Side-chain changes in a nanobody against a cyclophilin-like protein

The starting design was a 115-residue nanobody, modelled with its three binding loops (CDRs) against strands and loops of a cyclophilin TM1367-like domain-containing protein from Candidatus Verstraetearchaeota. All structures and binding effects here were computed, not measured, and may be mistaken.

Target sequence: MPSSKESEIPILIEFESAKAEGVLSRILSPRTVESIVGALPFTSRTFLWKEEIYFETPVSAGPEKPRSTVTPGTLAYWPPSRAFCVFFGDSQPYSPVNVVGKLVSPLEAVRRVKRGEWVTVRMKC

Starting binder: QLQLVESGGGLVQAGGSMRLSCAASRNINNYIMGWHRQAPGKQRELVAKIGGGVTEYADSVKGRFTISRDNTKNTVYLQMNSLKVEDTAVYYCAALSVMDREEYWGQGTQVTVSS

This is the structural model for those sequences.
Amino acid sequence: MPSSKESEIPILIEFESAKAEGVLSRILSPRTVESIVGALPFTSRTFLWKEEIYFETPVSAGPEKPRSTVTPGTLAYWPPSRAFCVFFGDSQPYSPVNVVGKLVSPLEAVRRVKRGEWVTVRMKC
Amino acid sequence: QLQLVESGGGLVQAGGSMRLSCAASRNINNYIMGWHRQAPGKQRELVAKIGGGVTEYADSVKGRFTISRDNTKNTVYLQMNSLKVEDTAVYYCAALSVMDREEYWGQGTQVTVSS
């Protein structure tokens, strides 16, 4: 299992309709990523907004190196609703996000995800 | 179901100041609140937004406009200073729910800046 000092942390994002792999990177948003890793595993309910899947986390974090633009496959944290965000297209965040990582799985794997699914995020061990 | 009512618009001379208010029908703690404007023949554009610990401004208004909110009064304000003729527009209050990202809009208030 990766230690809490690892710069990159492999994760699984398991939806009812799909499973995806990603990696969190402490370099991108160190405090936010540390908080997320400390809260793994967690379960939540999905929302969709444009080409973004998002769901609440138990993490409370403020803006950290906030970015208004992202690329497809970005994993991010959105402070207003304490949300974990999965960007799977060209959509941009409504307001700045803390970038926390990238999807490893193809974007197509998550395009089937619907609003209201249960999702679990866990460390890939 | 969130209702937004703008007030404070009107006629003002260039260089003047004006304060817009937006009264919300419910608690605004879980909303990103904002002001947009639409000049004749132009598309609606963001002016300012506030929420989630972040305040953002359009480049054209930075240093002249200030957005603020009073959650105890469920009200958002736009203080507009050093007004220019180019600021003439209908100003709309907007809200985005942070929970489900539904958008709500007011009916707008006219701001006219005369030279």

Residues are numbered sequentially along each chain, not by an antibody scheme. In CDR1, I32 rested against target W78 and Y94. In CDR2, K49 lay on target Y94 and hydrogen-bonded to its backbone, while E56 met target P96. In CDR3, L96 touched target Y94, V98 covered target W78, P80 and S81, and D100 met target F47. The backbones of binder V98 and D100 hydrogen-bonded to target S81 and Y54, respectively. Binder R101 sat against target W49, Y54 and W78 and formed a salt bridge with target E52.

1. Predicted binding after R101->Q was greatly reduced from the start, which remained the working design. The variant could not be placed reliably on the target. Glutamine is shorter than arginine and neutral, so it could not have kept the salt bridge to target E52.

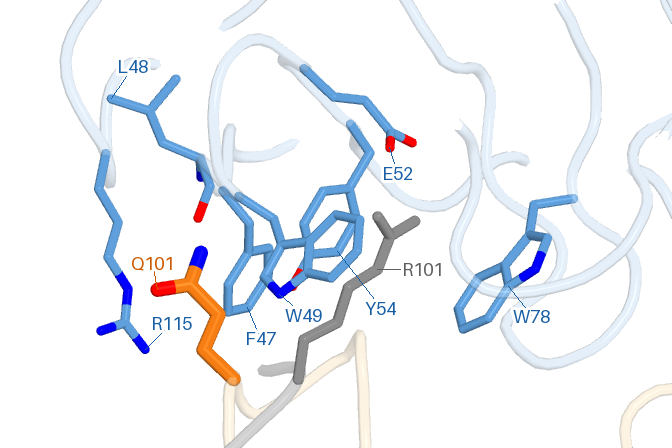
R101->Q overlaid on the earlier pose, with the old side chain gray, the new one orange and target residues, including W49, E52, Y54 and W78, blue. These views use one predicted model apiece and draw its polar contacts as dashes; the discussion ignores those that don't recur across predictions.

2. The E56->V form was predicted to perform better and became the working design. Valine touched target P96 as glutamate had, and its nonpolar side chain probably suited the proline ring better. Binder V54 gained contact with target P63, although the binder lost V98's hydrogen bond to target S81 and D100's contact with target F47.

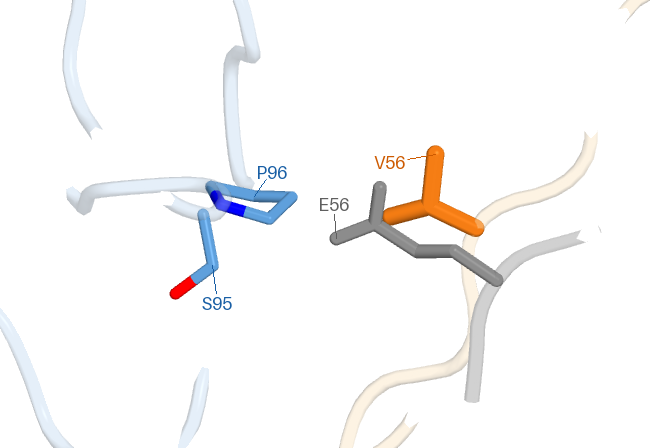
E56->V beside target S95 and P96.

3. Next came I32->V/T55->I, predicted to enhance binding, and both changes were carried forward. The smaller V32 kept isoleucine's contacts with target W78, P80 and Y94, and binder L96 now reached that tryptophan too. Position 55 made no lasting target contact before or after. Neither change was tested alone, so neither could take the credit.

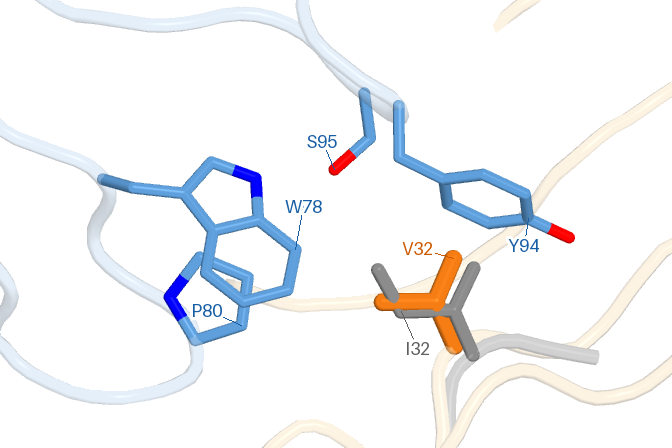
I32->V beside target W78, P80 and Y94.

4. R101->Y versus the working design gave a large predicted advantage to the working design. Tyrosine kept target Y54 and W78, reached target F47 and hydrogen-bonded to target S81, while binder L96 gained a backbone hydrogen bond to target Y94. These additions apparently could not repay the loss of target W49 and the salt bridge.

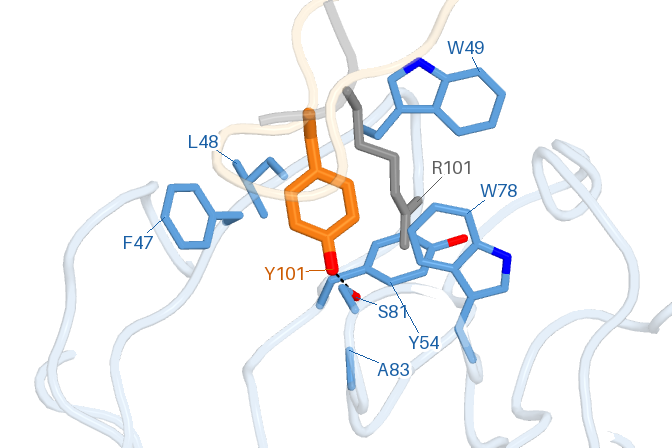
R101->Y among target F47, W49, Y54, W78 and S81.

5. The modelled grip of the G52->M variant loosened sharply. This CDR2 glycine had only grazed target P63, P79 and P80. Methionine settled against P80, but binder V32 lost target W78 and P80, and binder V54 exchanged target P63 for S95. The added bulk probably disturbed the neighbouring packing.

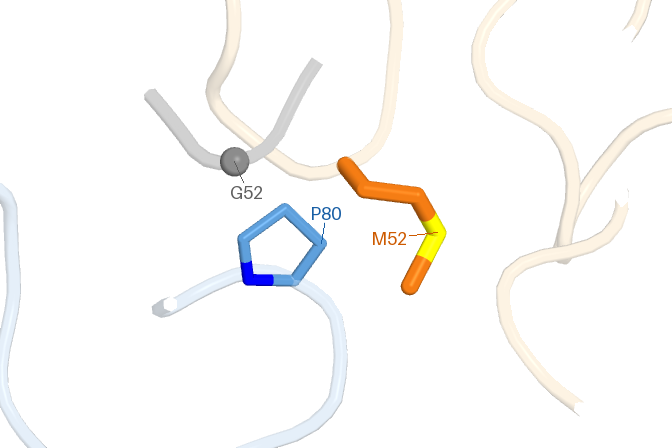
G52->M beside target P80.

6. The R101->T change seemed to hurt predicted binding badly, and no dependable pose emerged. Short, uncharged threonine presumably could neither span the target's aromatic rings nor pair with its E52.

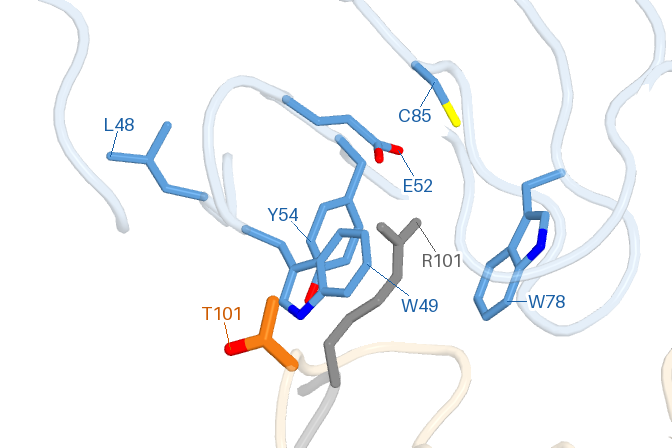
R101->T overlaid on the earlier pose, near target W49, E52, Y54 and W78.

7. Computed binding after V98->M/R101->V fell steeply, and the binder's placement was uncertain. Removing the arginine's charge was a plausible cause, given the earlier designs. Whether methionine suited valine's place on target W78, P80 and S81 could not be judged separately.

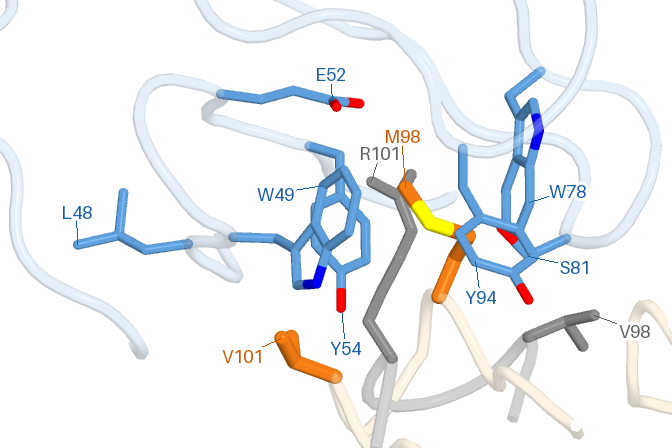
V98->M/R101->V overlaid on the earlier pose, near target W49, E52, W78 and S81.

8. The G52->S form was predicted to perform far worse than the working design. It gave no trustworthy pose to inspect. Since even serine was poorly tolerated, the loop may have needed glycine's small size near target P80, or a backbone shape that glycine adopts most easily.

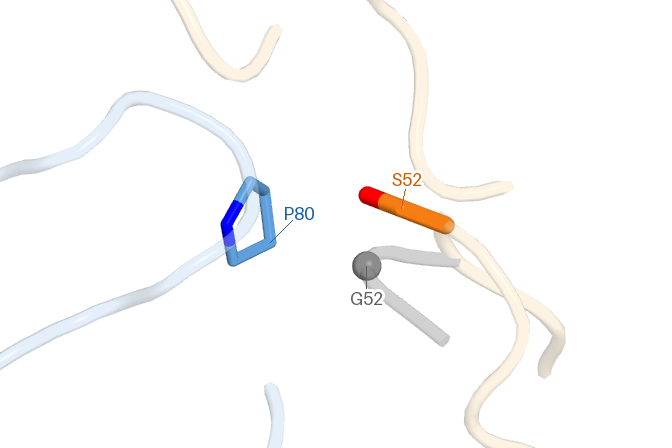
G52->S overlaid on the earlier pose, beside target P80.

9. For K49->E, the prediction was much weaker binding. Glutamate hydrogen-bonded to target S95 but gave up lysine's packing and hydrogen bond at target Y94. Binder V32 also lost Y94, and binder V54 and V56 left target P96. Binder E103 and L46 picked up that tyrosine and proline, respectively, suggesting a shift into a less favorable arrangement.

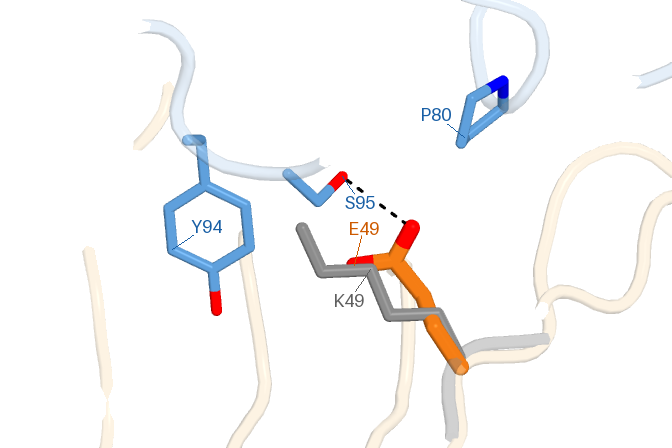
K49->E near target P80, Y94 and S95, with the old binder overlaid on the new pose.

10. Between G53->Y/A95->L and the working design, the predicted advantage lay heavily with the latter. Binder G53 had just brushed target P63, and binder A95 had no consistent target contact. Either larger residue might have distorted its loop, but with paired changes and no reliable pose, the cause stayed open.

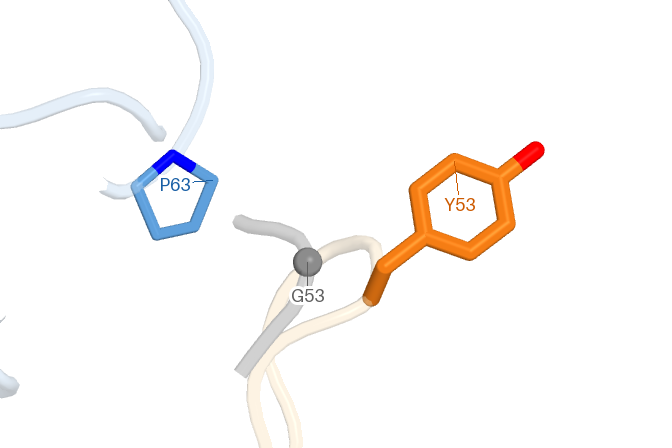
G53->Y overlaid on the earlier pose, beside target P63.

11. The predicted grip of the R101->K variant loosened, though less severely than with the other replacements so far. Lysine kept the salt bridge to target E52 and the packing on target W49, Y54 and W78, so the contacts alone did not explain the drop. Arginine's flat guanidinium group may have fitted the rings better.

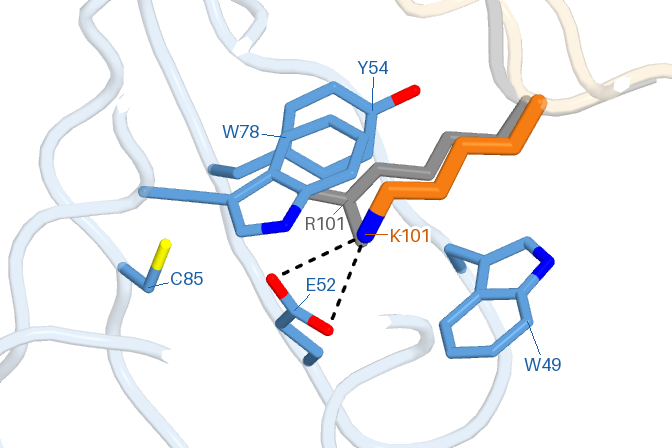
R101->K among target W49, E52, Y54 and W78.

12. The K49->Y/E103->N changes appeared to hurt greatly in the prediction, leaving no well-defined complex. Both original residues had bordered target Y94, lysine closely and glutamate only faintly. Losing lysine's hydrogen bond was a reasonable suspect, but this design did not isolate it.

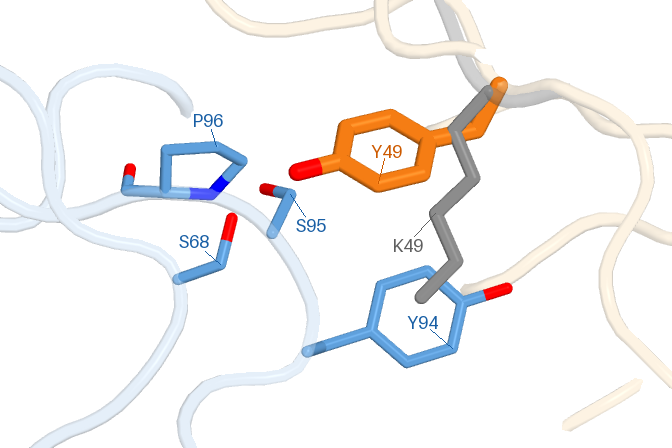
K49->Y overlaid on the earlier pose, near target Y94, S95 and P96.

13. Predicted binding after E103->M improved, and the change joined the working design. Where glutamate had scarcely reached target Y94, this CDR3 methionine lay against it. A flexible, nonpolar chain probably covered the ring better than a carboxylate, which prefers to stay in water.

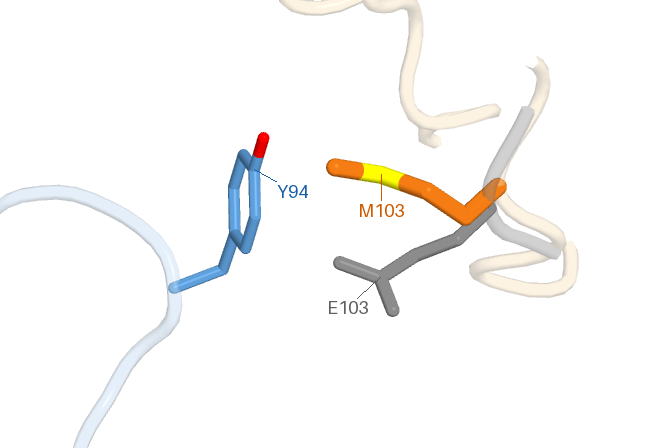
E103->M beside target Y94.

14. The M103->Y form was computed to perform far worse than the new working design. Tyrosine still contacted target Y94, so no lost partner accounted for the result. Perhaps its rigid ring could not adapt to the surface as methionine had.

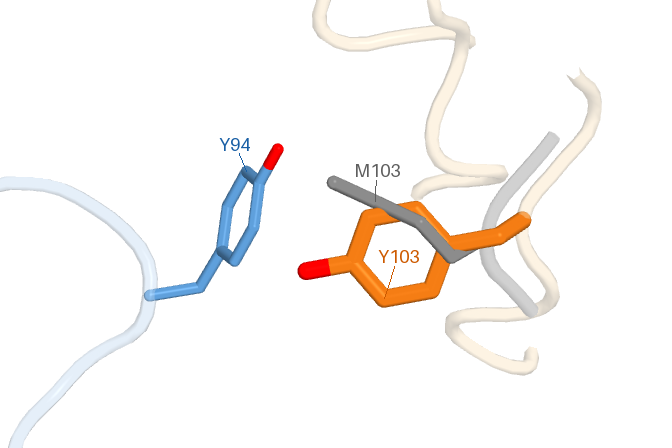
M103->Y beside target Y94.

15. With L96->W, the predicted call was a large reduction in binding. Leucine had fitted against both target W78 and Y94, whereas the variant found no convincing placement. Tryptophan was probably too large for that space.

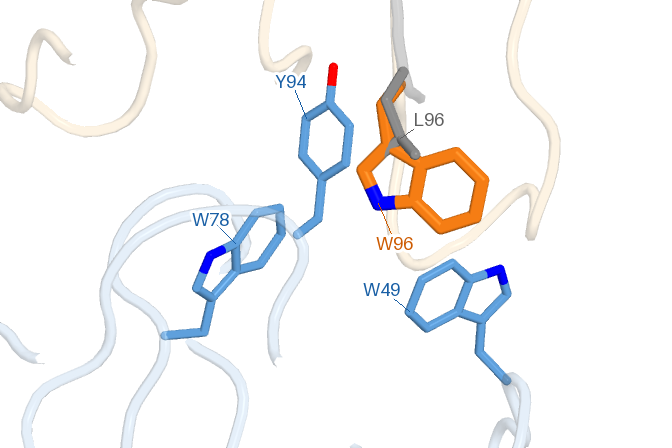
L96->W near target W49, W78 and Y94.

16. V32->M versus the working design came out, as modelled, in the working design's favor. Methionine retained target P80 and Y94, but both it and binder L96 lost target W78. Binder D100 regained target F47, apparently too little compensation. A compact residue seemed to let both loops reach the tryptophan.

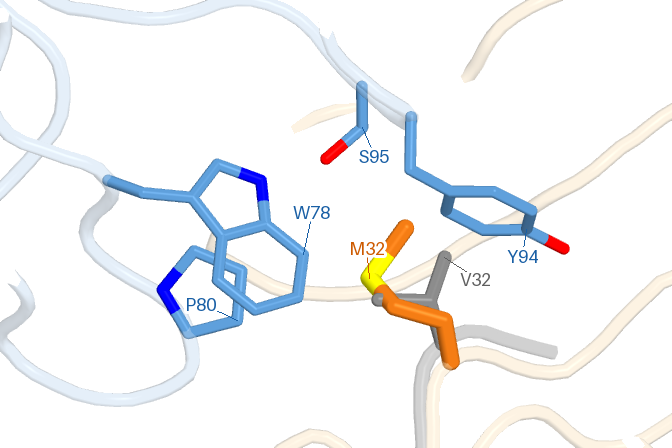
V32->M beside target W78, P80 and Y94.

17. The expected grip of the V98->I variant loosened. Isoleucine met target W78, P80 and S81 just as valine had, so the contacts offered no explanation. Its extra carbon may have crowded an already close fit.

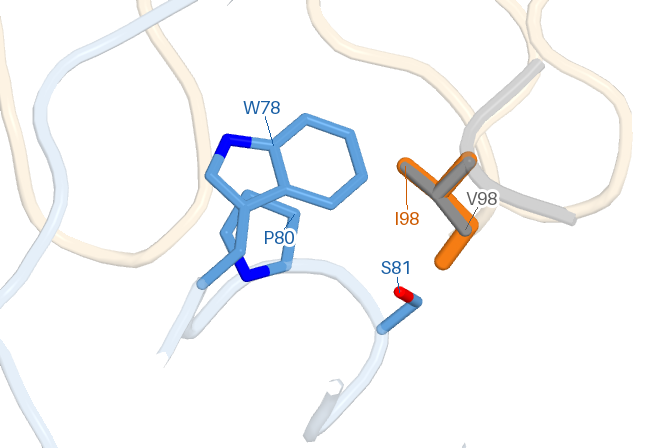
V98->I beside target W78, P80 and S81.

18. The G51->S/L96->N changes seemed to do great harm to computed binding, and the pose was unresolved. Asparagine put a polar amide where leucine had met target W78 and Y94, while serine added a side chain where glycine had skimmed target P80. Either or both could have been responsible.

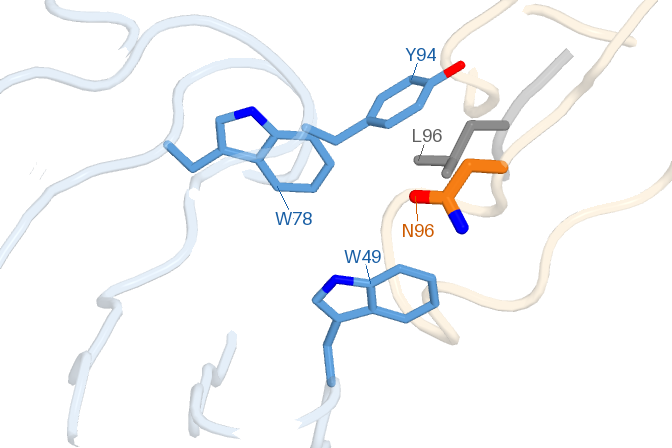
L96->N near target W49, W78 and Y94.

19. Predicted binding after R101->S was much reduced, with no secure placement on the target. Serine presumably lacked both the reach to cover target W49, Y54 and W78 and the charge to complement target E52.

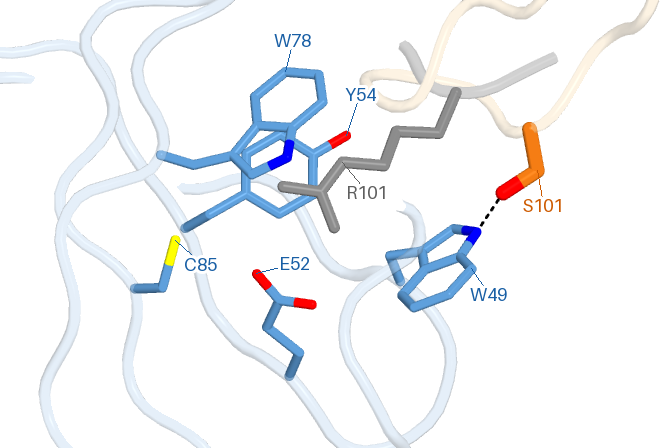
R101->S near target W49, E52, Y54 and W78.

The best design overall was design 13, which carried I32->V/T55->I/E56->V/E103->M. It ranked far above the start in predicted binding, and its interface was modelled with confidence.

Final binder: QLQLVESGGGLVQAGGSMRLSCAASRNINNYVMGWHRQAPGKQRELVAKIGGGVIVYADSVKGRFTISRDNTKNTVYLQMNSLKVEDTAVYYCAALSVMDREMYWGQGTQVTVSS

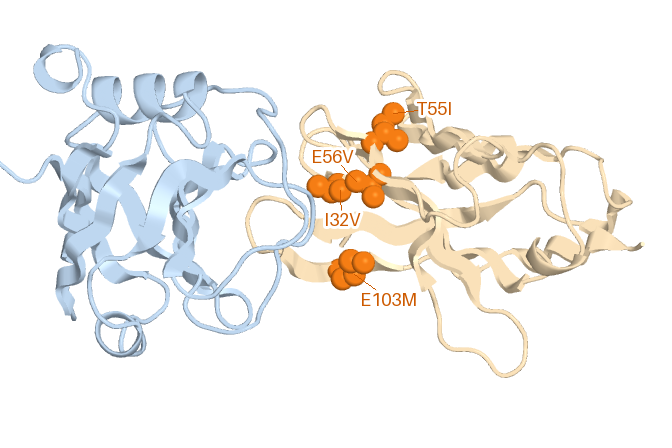
The final complex, with the target pale blue, the binder pale orange and side chains that differ from the start as orange spheres.

Against this target, the predictions most consistently favored arginine at binder position 101, where a long, positive side chain could lie against target W49, Y54 and W78 and pair with target E52. Lysine fared worse there, and every neutral replacement far worse. They also favored keeping binder K49, which both packed against target Y94 and hydrogen-bonded to its backbone. In the final model, the backbone of binder M99 supplied a further hydrogen bond, to target Y54.

Around these polar contacts, the predictions favored modestly sized nonpolar side chains on the target's aromatic rings and prolines. Binder V32, L96 and V98 shared the patch formed by target W78, P80 and Y94, and flexible binder M103 added cover on Y94. Binder V54 and V56 rested on target P96, with V54 also reaching target P63. At binder positions 56 and 103, valine and methionine were each preferred to glutamate.

The predictions argued against extra bulk at binder positions 32, 96 and 98, tyrosine at 103, a reversed charge at 49, and replacing the glycine at 52. Binder G51 and G53 also looked safest left alone, although each was changed only in a pair.